User: The target is the ribonuclease P protein component from Micrococcales.

Target sequence: MVVVQMRTHSMTDPGPTRVGFVVSKAVGDAVTRNRVKRILRHAVAARLSQIGEGQDIVIRALPSASHGVSTTGSRRLRAEVDTLLDRVCESSPSRPSPLVSR

Starting binder sequence: PPPYAASPGFAEYLRGGVPIHEFDLSDDNYPGMTDEEMLDRLAREFPEPADFIAFVREVVRAAQ

The two are predicted to dock like this:
């Protein structure tokens, strides 16, 4: 339902972590997109200390993220985001996350 | 919703101070544009995060 990619900032100016959410019209109408954004905000906020500083993280919602408007879909979307964030953070090196569409 | 906003989200609530950059890419604001074109335009309109928007554009392009 989402793609997560992370890169580490330049060593010259590491600065604070930046987090980006990308939600396009393919996800659904404005209500659907707002619900998806809310789920992403909560997932990232819960993991900011684990992410640390000096990272750029982008989470792109795929069209199937529209399922996140249902009770079951919202739990699945959150669980997928949590899993992908854990994977990008677990070894602390910046590695591009693989595409996880399934 | 605006096509780009930096918001405190729950990050400010948790005292992290990390604003969340939200890119809501829909035809409402940019009819007929692709996601990449919208992001390219946003990078010109918002130079302060332009380097981050460039990374976002690469993620969108790669994830096709």

Model: All structures and outcomes here are model-based predictions, and none has been tested experimentally.

User: With the starting binder as the reference, do the binder edits A11→L and F23→V tighten or loosen the modelled complex?

Model: Neither; it is about unchanged, so the reference stays. Position 11 makes no lasting contact either way. In the binder's third strand, V23 keeps the backbone hydrogen bond to target F21, adds another to target V23 and touches target V22. Backbone pairing apparently needs no aromatic ring here.

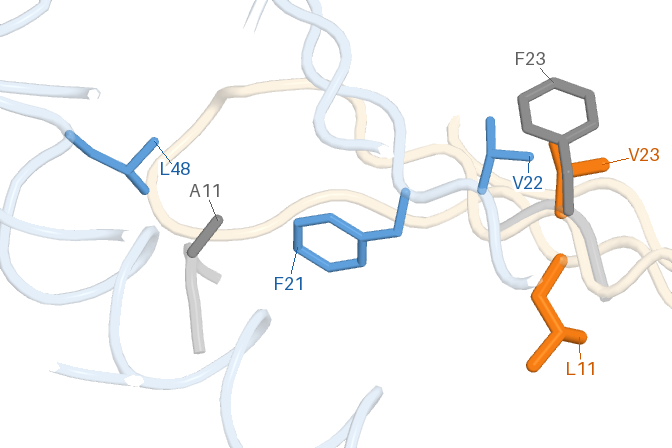
F23→V and A11→L with target F21, V22 and L48; old side chains are gray, new ones orange and target residues blue. Throughout, dashed lines are the polar contacts of just the one model drawn; the description keeps to bonds found in a majority of the models.

User: I need a binder at least as good as the reference. Does I20→K with F23→Y clear that bar?

Model: No, it is predicted to fall far short and is dropped. Before, binder I20 grazes target V19 and binder F23 pairs with target F21. Afterwards, no reliable binding arrangement emerges. Lysine near target R41 could be repelled, but neither edit can be singled out.

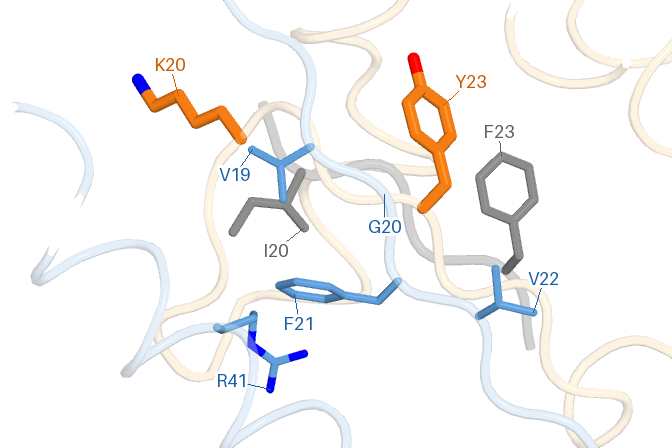
I20→K and F23→Y laid onto the reference pose, near target V19, F21 and R41.

User: Would L14→R with P19→F tighten or loosen the grip?

Model: Tighten it, by prediction, and this becomes the reference. Position 14 stays out of contact. Binder F19, unlike the proline, rests against target R18 and forms backbone hydrogen bonds with target T17 and V19. Proline has no amide hydrogen to donate, so replacing it plausibly extends the strand pairing, though the edits are not tested separately.

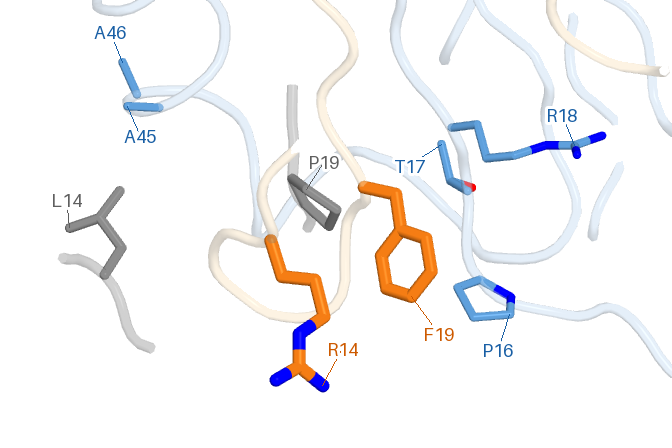
P19→F and L14→R with target P16, T17, R18, A45 and A46.

User: Would a design with G16→I and V60→W outcompete the reference?

Model: No, it is expected to lose, so neither edit is kept. The binder's loop residue 16 goes from brushing target L48 to nestling against it, and W60 adds side-chain contact with target R60. However, binder R15, V18 and H21 lose contact with target L48, V19 and R18, respectively. The added bulk may unsettle its surroundings.

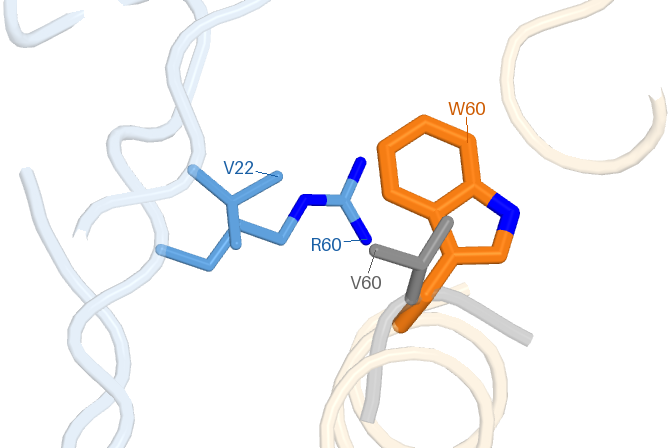
V60→W with target V22 and R60.

User: How do V59→I and Q64→L change affinity?

Model: They probably leave predicted affinity unchanged, and the reference stands. In the binder's second helix, I59 retains target Q5 and V58 and also reaches target R60. Meanwhile, binder positions 60, 63 and 64 lose touch with that arginine, so gains and losses may cancel.

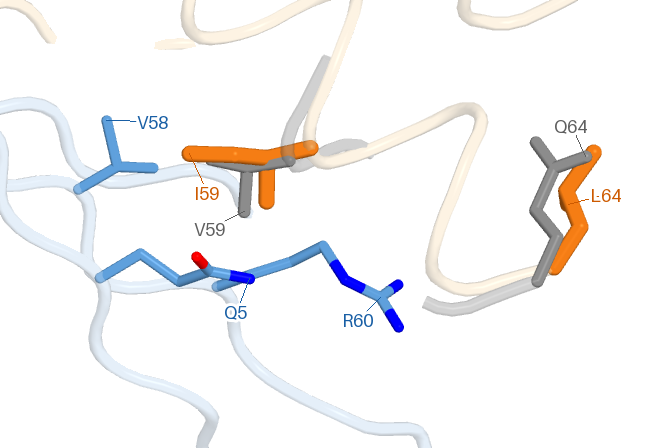
V59→I and Q64→L with target Q5, V58 and R60.

User: Do E22→K and F23→Y improve recognition of the target?

Model: No, predicted recognition worsens, and both are discarded. Binder E22 forms a salt bridge with target R41, whereas K22 puts a positive charge beside it. The binder also shifts, with Y23 pairing with target V19 and F21 instead of F21 and V23. Repulsion is a plausible cause, but the tyrosine, also present in the I20→K design, may contribute.

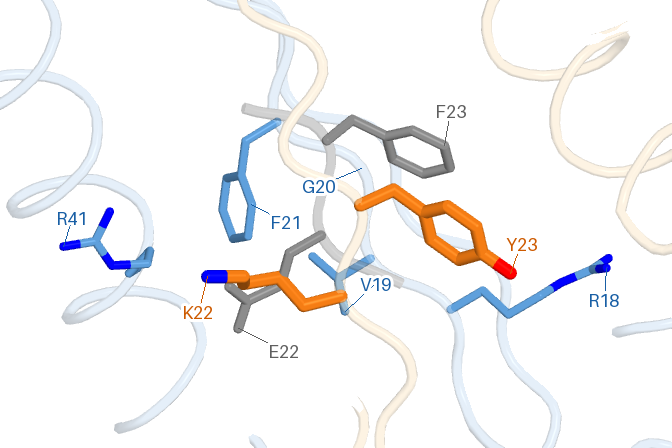
E22→K and F23→Y near target R18, V19, F21 and R41, with the old binder laid onto the new pose.

User: In the model, do Y13→F and I20→Y tighten or loosen the complex?

Model: Neither, so the reference holds. Binder F13 leans on target R41, which the tyrosine only skims. Binder Y20 keeps target V19 and F21 and adds V44, while a few contacts elsewhere fade. This nonpolar patch seems to accept a larger ring without rewarding it.

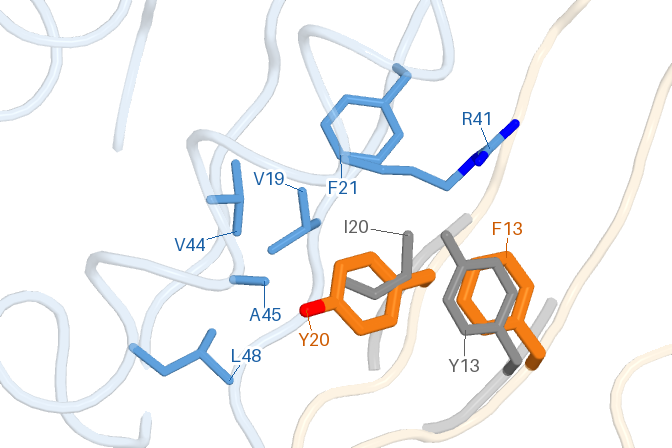
Y13→F and I20→Y with target V19, F21, R41 and V44.

User: Is a design with H21→Y and F55→W at least as good as the reference?

Model: Yes, it is predicted to surpass it and takes its place. Like the histidine, binder Y21 lies against target R18 and pairs with target V19 and F21. In the second helix, W55 keeps the phenylalanine's contacts with target Q5, M6, R7, D56 and V58 and adds I57. The broader ring may cover this sheet surface better, although Y21 could share the credit.

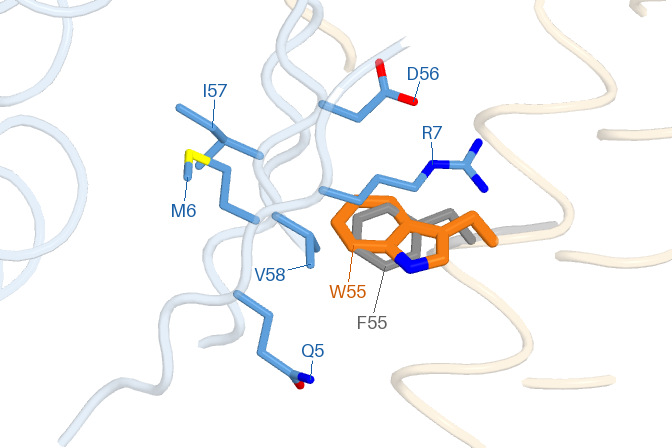
F55→W with target Q5, M6, R7, D56, I57 and V58.

User: Would G16→A with F19→W strengthen or weaken the grip?

Model: Likely neither, in the model, and the reference is retained. Binder A16 meets target L48 more fully than glycine does. W19 reproduces the phenylalanine's contacts with target P16 and R18 and its backbone bonds, so the larger ring seems to find nothing new.

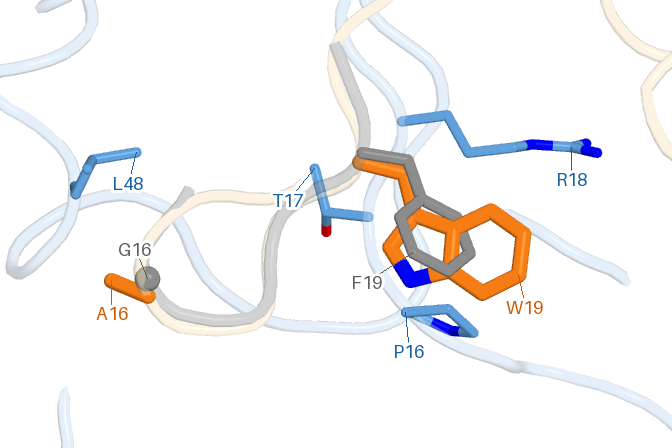
G16→A and F19→W with target P16, T17, R18 and L48.

User: Would D51→Y with F52→M outcompete the reference?

Model: No, it is predicted to lose by a wide margin and is set aside. Binder D51, in the second helix, has a salt bridge with target R18 and a hydrogen bond to target R7; Y51 trades these for contact with target D56. M52 keeps target R18, V19 and D56 but loses G20. Glycine leaves room for a flat ring, so both the missing charge and the missing ring may matter.

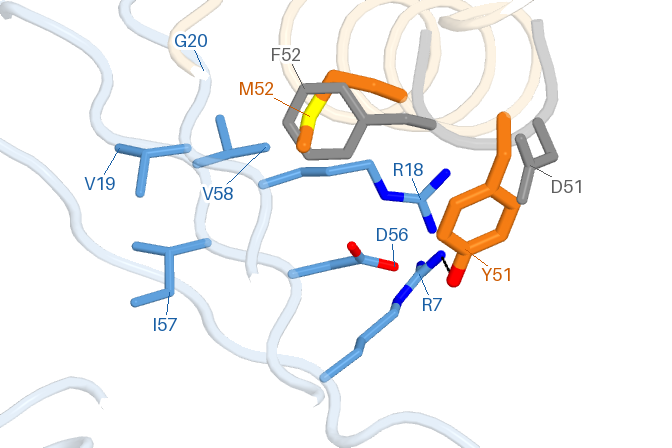
D51→Y and F52→M with target R7, R18, V19, G20 and D56.

User: What do F23→T and L25→P do to affinity?

Model: They lower predicted affinity sharply and are not kept. Binder T23 still pairs with target F21 but loses the bond to target V23 and the side-chain packing. In the following loop, L25 hydrogen-bonds to the backbone of target V23 and K25, whereas P25 makes no lasting contact. Proline plausibly breaks this end of the pairing, though threonine's share is unknown.

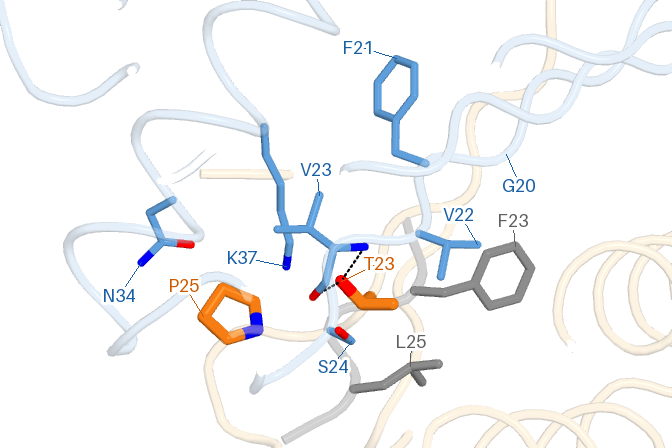
F23→T and L25→P with target F21, V22, V23 and S24.

User: Does D35→K with V59→I confer better recognition?

Model: Yes, predicted recognition improves, making this the reference. In the binder's first helix, K35 settles against target S24, which the aspartate hardly reaches. I59 touches target Q5 and V58, just as valine does. V59→I brings no gain alongside Q64→L, which hints at K35, but the backgrounds differ and the contacts explain little.

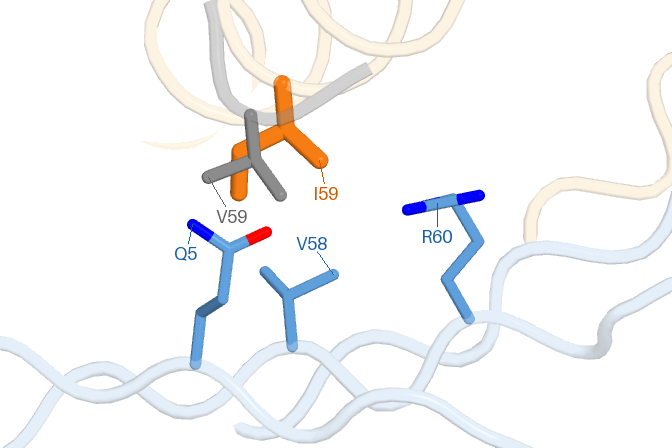
V59→I with target Q5, V58 and R60.

User: Do R15→D and S26→N tighten or loosen the computed complex?

Model: Neither, and the reference remains. In the binder's second strand, D15 keeps target L48 but loses A45. In the loop, N26 keeps target R33 but loses K25. Those lost contacts appear dispensable.

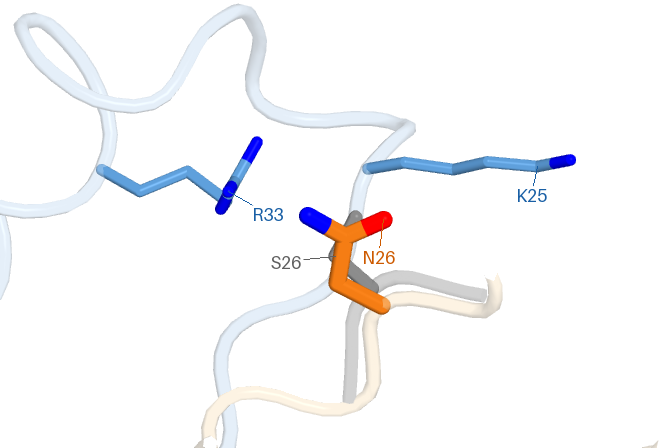
S26→N with target K25 and R33.

User: Does R15→E with I20→E at least match the reference?

Model: Yes, it is predicted to exceed it and becomes the reference. Binder E15 gives up target A45 and L48, and E20 keeps target F21 but loses V19. Nearby, binder E22 gains a salt bridge with target K37 and sits closer against R41. Extra negative charge may suit this basic surface, although the R15→D design shows no such benefit.

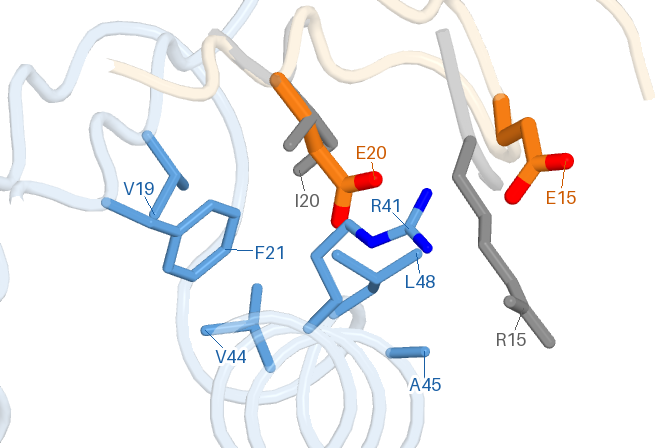
R15→E and I20→E with target V19, F21, R41, A45 and L48.

User: Would E48→V with R57→K tighten or loosen the hold on the target?

Model: Loosen it, by prediction, so both are dropped. Neither binder position, in a loop and the second helix respectively, holds the target before or after. Binder E22 loses its salt bridge with target K37, and F19 loses target R18. Reduced negative charge could matter, but direct contacts do not explain the result.

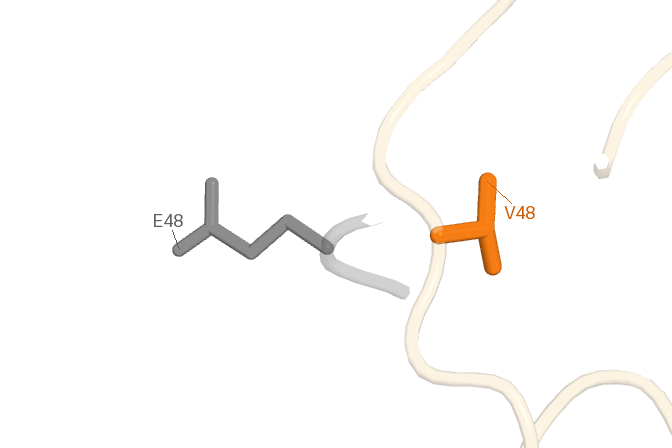
E48→V with the old binder laid onto the new pose and no target residue near enough to draw.

User: Would Y4→I with E20→I outcompete the reference?

Model: Plausibly not; they look evenly matched in the model, so the reference stays. Binder position 4 remains out of contact. I20 keeps target F21 and adds V44, while binder E22 loses its bridge to target K37. Nonpolar contact may offset charge attraction, so glutamate at 20 does not look essential.

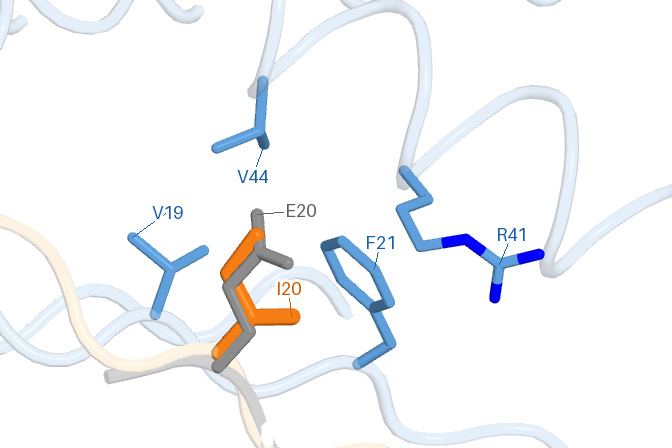
E20→I with target V19, F21, R41 and V44.

User: Which design is best overall?

Model: The one carrying L14→R, R15→E, P19→F, I20→E, H21→Y, D35→K, F55→W and V59→I. It is predicted to bind far better than the start, with a confidently modelled interface.

Final binder sequence: PPPYAASPGFAEYREGGVFEYEFDLSDDNYPGMTKEEMLDRLAREFPEPADFIAWVREIVRAAQ

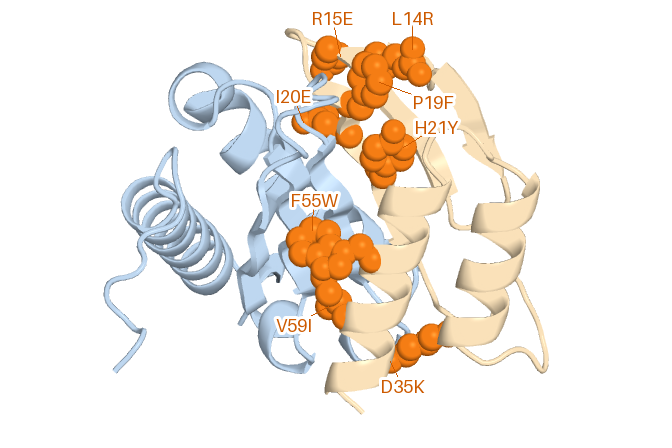
The final complex, with the target pale blue, the binder pale orange and side chains that differ from the start as orange spheres.

User: What does this target want from a binder?

Model: The predictions favor unbroken backbone pairing from binder positions 19, 21, 23 and 25 to the target stretch from T17 to V23. Aromatic side chains suit 19 and 21, beside target R18. Position 23 accepts phenylalanine or valine, and 20 accepts glutamate, isoleucine or tyrosine.

They also favor acids facing the target's basic residues: binder E22 with target K37 and R41, D24 with R33 and K37, D27 and D28 with K25, and D51 with R18. On the binder's second helix, they favor F52 over target G20, a broad ring such as W55 across target Q5 to R7 and D56 to V58, and isoleucine or valine at 59.

Since the edits come in pairs, individual blame is uncertain. Still, the predictions argue against proline at binder position 19 or 25, lysine at 20 or 22, tyrosine or threonine at 23, added bulk at both 16 and 60, and replacing D51 and F52 together.